Client: Which surface of the target does my nanobody cover? The target is a nuclease from Cyanophyceae.

Target sequence: MLLTACQSMVPSQGLTVAVKGIMSGREFEVEGTTAAPDVTERIRLEGIDVPDVRQQPWGEAAKAQLEQQLRNQTVLLETDAEPRDAIGRRLAYVWQNGVLLNEMMVAKGYAIVTPHLPNSKYDQRLLHAQEYARVLGLGVWNPAQPLRVSPAEFRSQRRQERVGRGE

Starting nanobody: QVQLQESGGGLVQPGGSLRLSCAASGSFFSGFDMGWYRQAPGKQRELVAAIKDDGKPGYADSVKGRFTISRDNAKNTVYLQMNSLKPEDTAVYYCTAFNLRKLAIYWGQGTQVTVSS

Consultant: Mainly two helical stretches, Glu103 to Ala107 and His128 to Leu136, plus Val99 in a loop. The binder meets them with all three CDRs and some framework residues. Numbering is sequential along each chain, not an antibody scheme. Every structure and outcome here is computed, and none is measured in an assay.

Client: The binder's Pro57, in CDR2, grazes target Leu136. Is P57M tolerated without loss of affinity?

Consultant: Yes, predicted affinity is unchanged. Methionine also just grazes Leu136, so we keep proline.

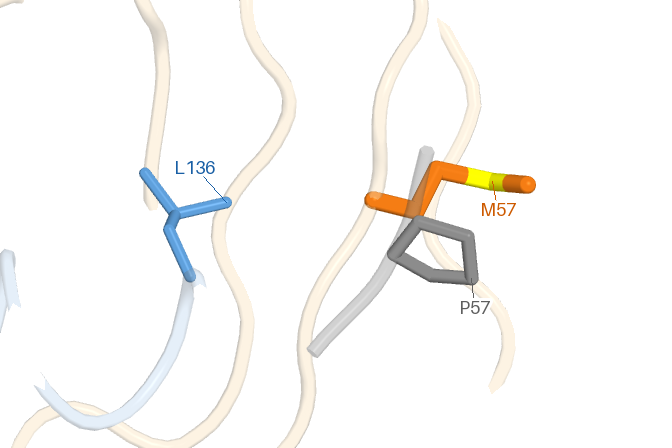
P57M near target Leu136, with the old side chain gray, the new one orange and target residues blue. Throughout, dashed lines are the polar contacts of just the one model drawn; only those that persist from model to model count as bonds in the text.

Client: Our Lys102, in CDR3, has no lasting target contact. Does K102R improve binding, or is it a liability?

Consultant: It improves predicted binding and is carried forward. The pose shifts, but arginine finds no lasting partner either, so the contacts don't explain the gain.

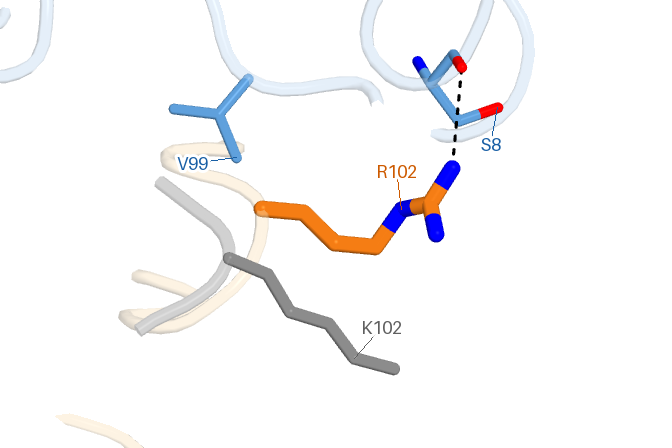
K102R with target Ser8 and Val99.

Client: Our Gly58, in CDR2, brushes target Val135 and Leu136. What's the likely effect of G58R?

Consultant: Likely a large loss in binding, with no reliable pose predicted. There may be no room for a side chain, or the loop may need glycine's backbone freedom.

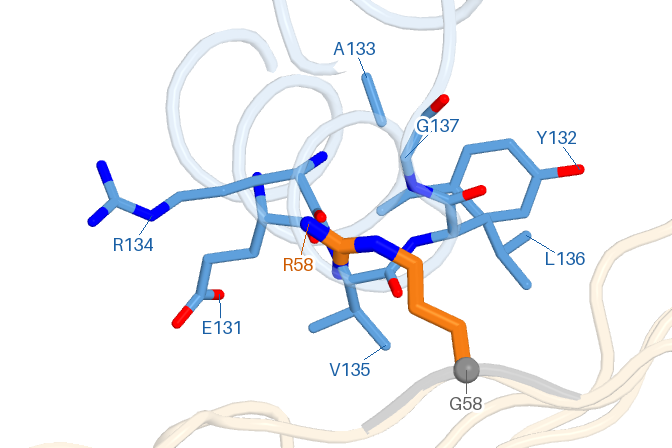
G58R laid onto the earlier design's pose, beside target Glu131 to Gly137.

Client: Our Leu103, in CDR3, rests against target Val99, Glu103 and Met104. Verdict on L103I?

Consultant: Neutral, as modelled. Isoleucine lets go of Val99 but holds the other two, apparently enough. Leucine stays.

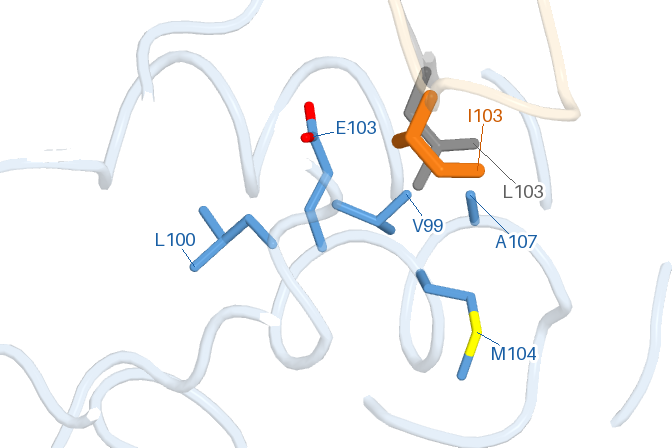
L103I with target Val99, Glu103, Met104 and Ala107.

Client: Is L103M, replacing that same leucine, a gain-of-affinity substitution?

Consultant: Yes, predicted affinity improves, making this the best design so far. Methionine packs against target Glu103 and Met104 and trades Val99 for Ala107. Its flexible, unbranched chain probably fits this patch better than either branched one.

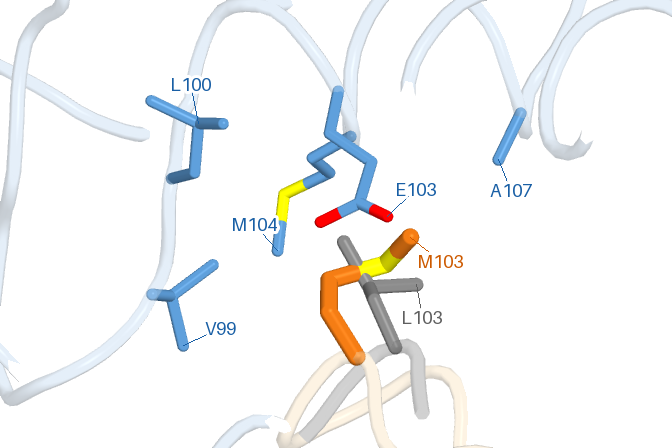
L103M with target Val99, Glu103, Met104 and Ala107.

Client: Our Ile51, in CDR2, skims target Leu136. We're deciding what to keep, so should I51W bind worse than the best design so far?

Consultant: Yes, it's expected to bind worse. Tryptophan still only skims Leu136, and the pose shifts. Our Lys52 moves from target Leu136 to Leu138, and our Leu100 gains Ala107 and Lys108, but backbone hydrogen bonds break from our Leu47 to Glu131 and our Tyr59 to Val135. The bulky ring may disturb how CDR2 sits.

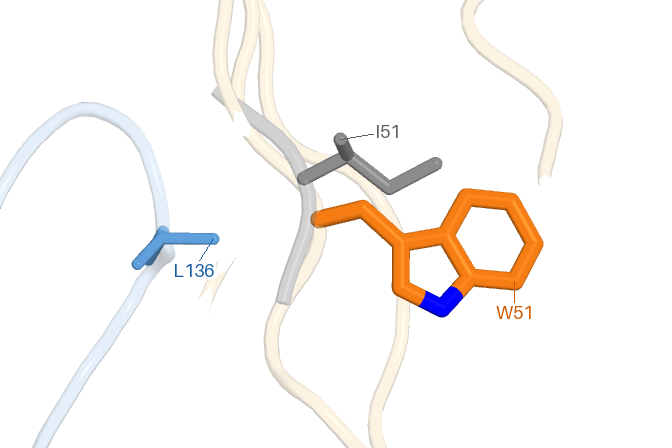
I51W near target Leu136.

Client: Our Ala104, in CDR3, has no regular partner. Is A104I tolerated?

Consultant: Yes, with computed affinity unchanged. Isoleucine only brushes target Gln7, so alanine remains.

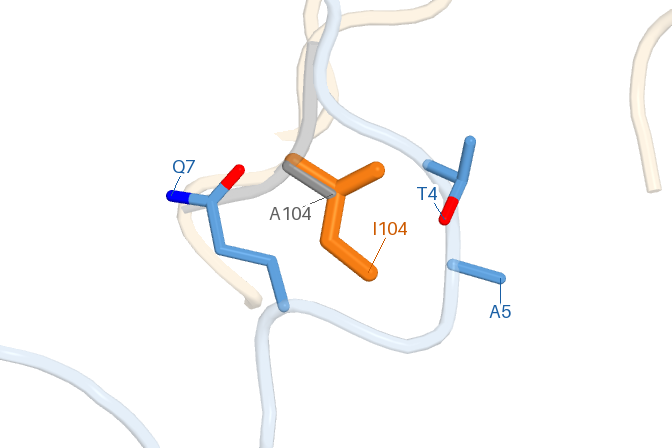
A104I with target Thr4, Ala5 and Gln7.

Client: Our Lys56, in CDR2, hydrogen-bonds to the backbone of target Leu136. Does K56H help or hurt?

Consultant: Neither, it's predicted to be neutral. Histidine swaps the bond for a faint touch on Leu136, suggesting that the bond contributes little. We keep lysine.

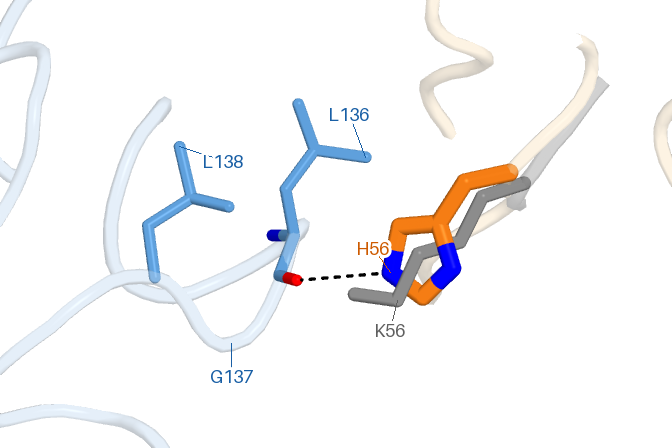
K56H with target Leu136, Gly137 and Leu138.

Client: Our Met103 lies against target Glu103, Met104 and Ala107. What's the likely effect of M103H?

Consultant: Likely a large loss in binding. Histidine retains only Met104. Our Ile105 and Trp107 gain packing on target His128, but our Tyr59 loses its backbone bond to Val135. A rigid, polar ring seems ill suited to a patch that accepts aliphatic chains.

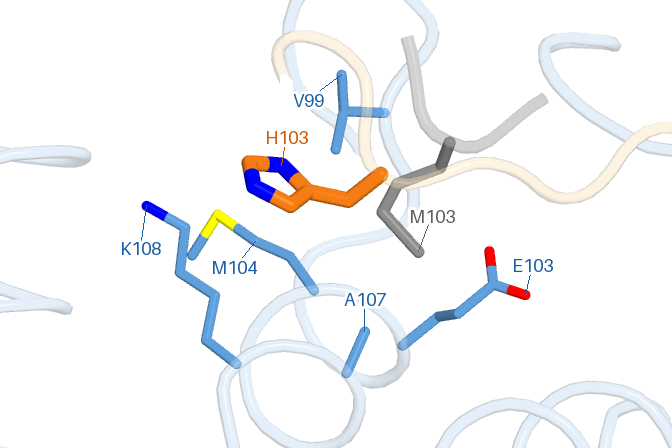
M103H with target Val99, Glu103, Met104, Ala107 and Lys108.

Client: Our Ala50, in CDR2, packs against target Leu136. In CDR3, Phe98 and Leu100 meet target Tyr132, and Arg101 grazes Val99. Verdict on A50V+F98V+L100F+R101V?

Consultant: Strongly detrimental, by prediction. Val50 adds Tyr132, Phe100 keeps it and Val101 still grazes Val99, but Val98 hardly reaches Tyr132. Our Leu47 slips off that ring, and the backbone bonds to Glu131 and Val135 disappear. Poorer packing around Tyr132 is a plausible cause, though no single change can be blamed.

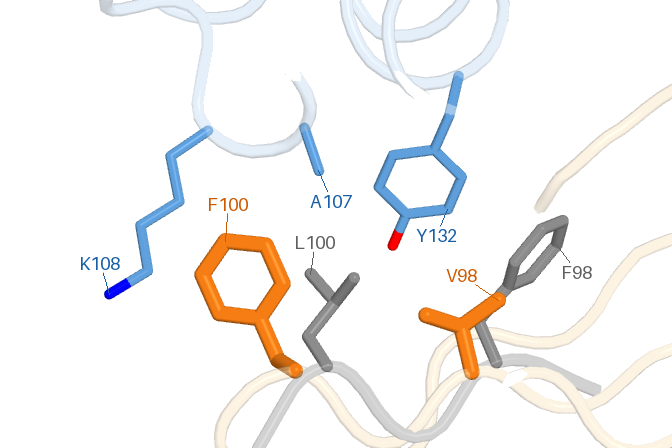
L100F and F98V with target Ala107, Lys108 and Tyr132.

Client: Our Asp33, in CDR1, packs against and hydrogen-bonds to target Tyr132, which Phe98 and Leu100 also touch. Is D33Q+F98I+L100F a gain in affinity?

Consultant: No, it reduces predicted affinity. In a shifted pose, Gln33 only skims Tyr132, Ile98 meets Met104 and Tyr132, and Phe100 spreads over both, plus Ala107, Lys108 and Leu138. Despite further new contacts, the backbone bonds to Glu131 and Val135 are lost, and our Met103 leaves target Glu103. Wider contact may not make up for disturbed seating.

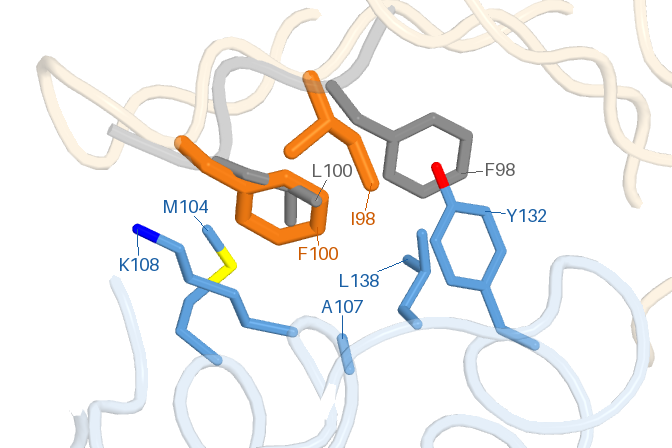
L100F and F98I, with the old binder laid onto the new pose, beside target Met104, Ala107, Lys108, Tyr132 and Leu138.

Client: Back to our Ala104, which lacks a partner. Should A104E bind worse than the best design so far?

Consultant: No, it's expected to bind about the same. Glutamate finds no partner either, and isn't kept.

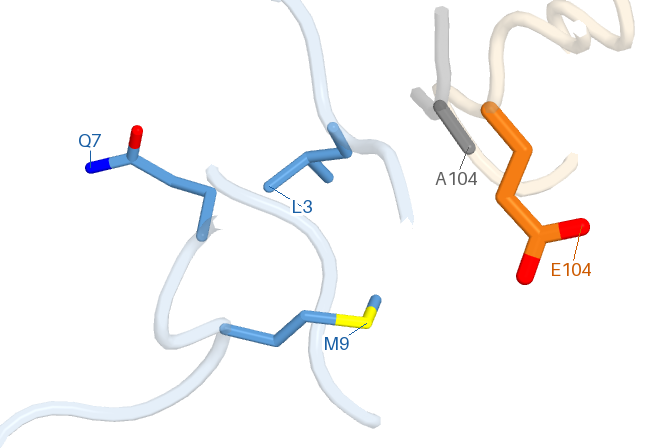
A104E with target Leu3, Gln7 and Met9.

Client: Our Leu100 touches target Tyr132 and Arg101 grazes Val99, while Asp53, in CDR2, and Ala104 hold nothing. Is D53S+L100I+R101D+A104I tolerated?

Consultant: Yes, and predicted affinity even improves, so all four carry forward. Ile100 packs against target Ala107 and Tyr132, and Asp101 forms a salt bridge with Lys108. Ser53 and Ile104 make no lasting contact. Putting a negative charge in place of a positive one near that lysine plausibly helps, but its effect isn't isolated.

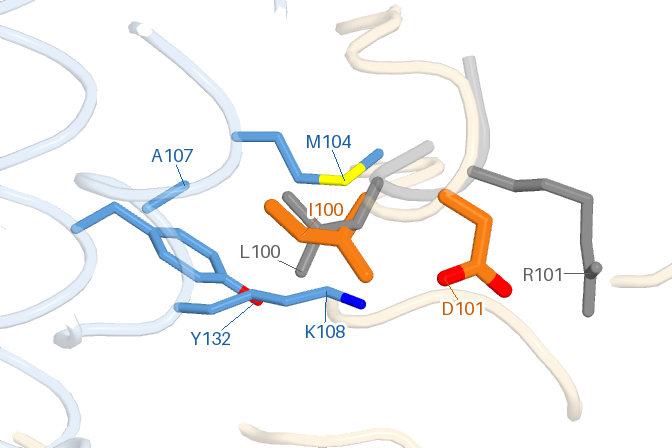
L100I and R101D with target Met104, Ala107, Lys108 and Tyr132.

Client: Our Asp33 still bonds to target Tyr132, Lys56 bonds to the Leu136 backbone, and Ile104 has no partner. Does D33F+K56H+I104S improve binding, or is it a liability?

Consultant: It improves modelled binding and becomes the best design so far. Phe33 packs against Tyr132 and Leu136, His56 brushes Leu136, and Ser104 stays free. Our Ala50 gains Tyr132 and Lys52 gains Leu138, while our Leu47 loses Glu131 and Ile100 leaves Tyr132. Covering nonpolar surface with a ring may outweigh the lost hydrogen bonds. K56H alone was neutral earlier, which points toward Phe33 without proving it.

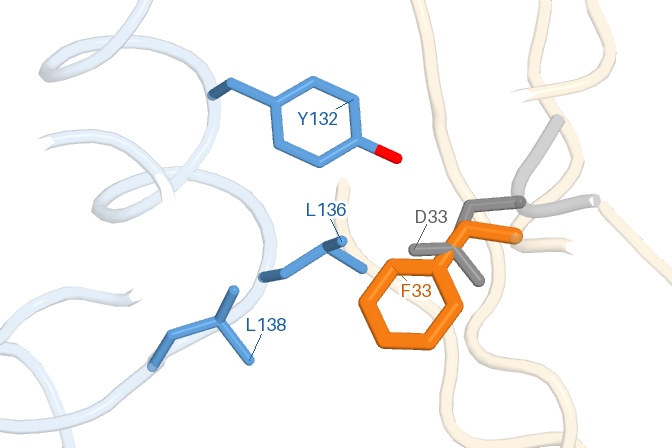
D33F with target Tyr132, Leu136 and Leu138.

Client: Our Tyr59, in CDR2, grazes target Val135, Ile100 meets Ala107 and Lys108, Asp101 pairs with Lys108, and Ser104 is free. What's the likely effect of Y59F+I100L+D101T+S104L?

Consultant: Likely a loss in binding. Phe59 still grazes Val135 and Leu104 holds nothing, but Leu100 only skims Ala107, and Thr101 gives up the salt bridge to brush Val99. The pose shifts, adding hydrogen bonds to target Tyr132 and Glu131 but shedding packing on Leu138 and Val99. The looser hold around Lys108 may be responsible, though the changes came together.

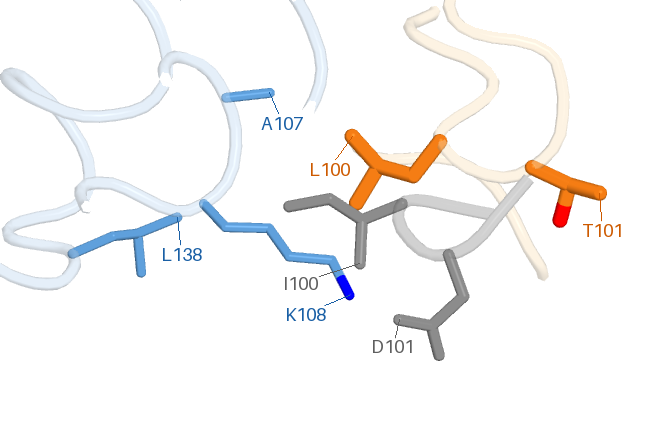
I100L and D101T with target Ala107, Lys108 and Leu138.

Client: Our Gly58 lies lightly against target Val135 and Leu136. Verdict on G58E?

Consultant: Strongly detrimental in the prediction, with no dependable pose. Both charges fare badly here, which suggests a problem of space or backbone shape.

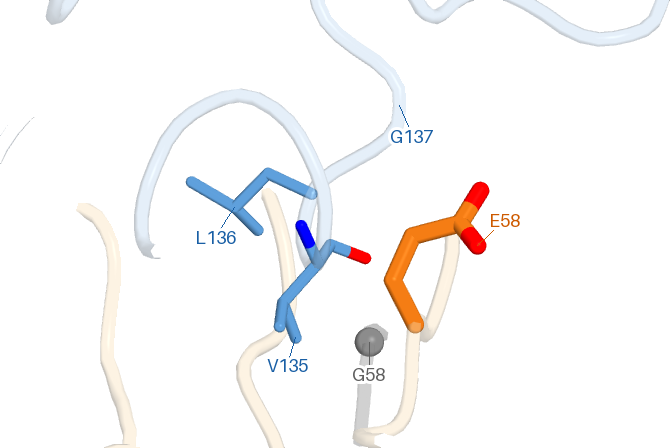
G58E with target Val135, Leu136 and Gly137.

Client: Our Tyr59 side chain just brushes target Val135. Is Y59Q a gain-of-affinity substitution?

Consultant: No, predicted affinity is unchanged. Glutamine brushes Val135 too, and our Leu47 regains packing on Glu131. The ring seems dispensable, but tyrosine stays.

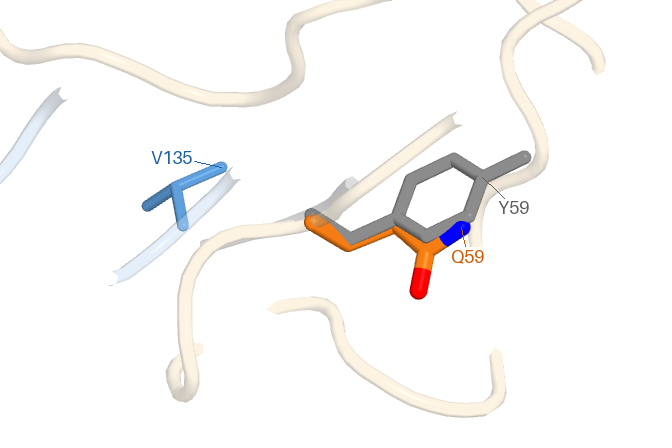
Y59Q near target Val135.

Client: Which design comes out best overall?

Consultant: The one carrying D33F+D53S+K56H+L100I+R101D+K102R+L103M+A104S. It is predicted to bind far better than the start, with a confidently modelled interface.

Its sequence: QVQLQESGGGLVQPGGSLRLSCAASGSFFSGFFMGWYRQAPGKQRELVAAIKSDGHPGYADSVKGRFTISRDNAKNTVYLQMNSLKPEDTAVYYCTAFNIDRMSIYWGQGTQVTVSS

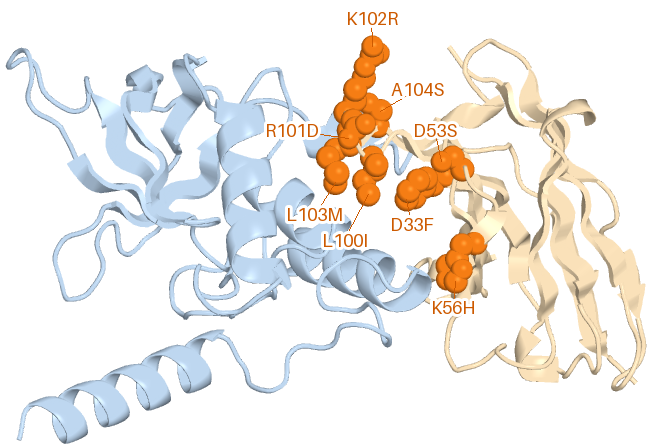
The whole final complex, target pale blue and binder pale orange, with side chains that differ from the start as orange spheres.

Client: So what does this target want from a binder?

Consultant: The predictions favor nonpolar cover over target Tyr132, Val135 and Leu136, supplied by the binder's Phe33, Leu47, Ala50 and Phe98, with our Lys52 lying across Leu136 and Leu138. Our Tyr37 packs against and hydrogen-bonds to His128. On the other helix, they favor flexible methionine at binder position 103. Aliphatic Ile100 and acidic Asp101 also appear to suit target Lys108, though neither was tested alone. Binder positions 56, 57, 59 and 104 accept some variation.

They argue against replacing our Gly58, a bulky ring at 51, histidine at 103, and shrinking Phe98 while enlarging position 100. Several mutants predicted to bind worse also lose the backbone bond from our Tyr59 to target Val135, so it looks worth preserving.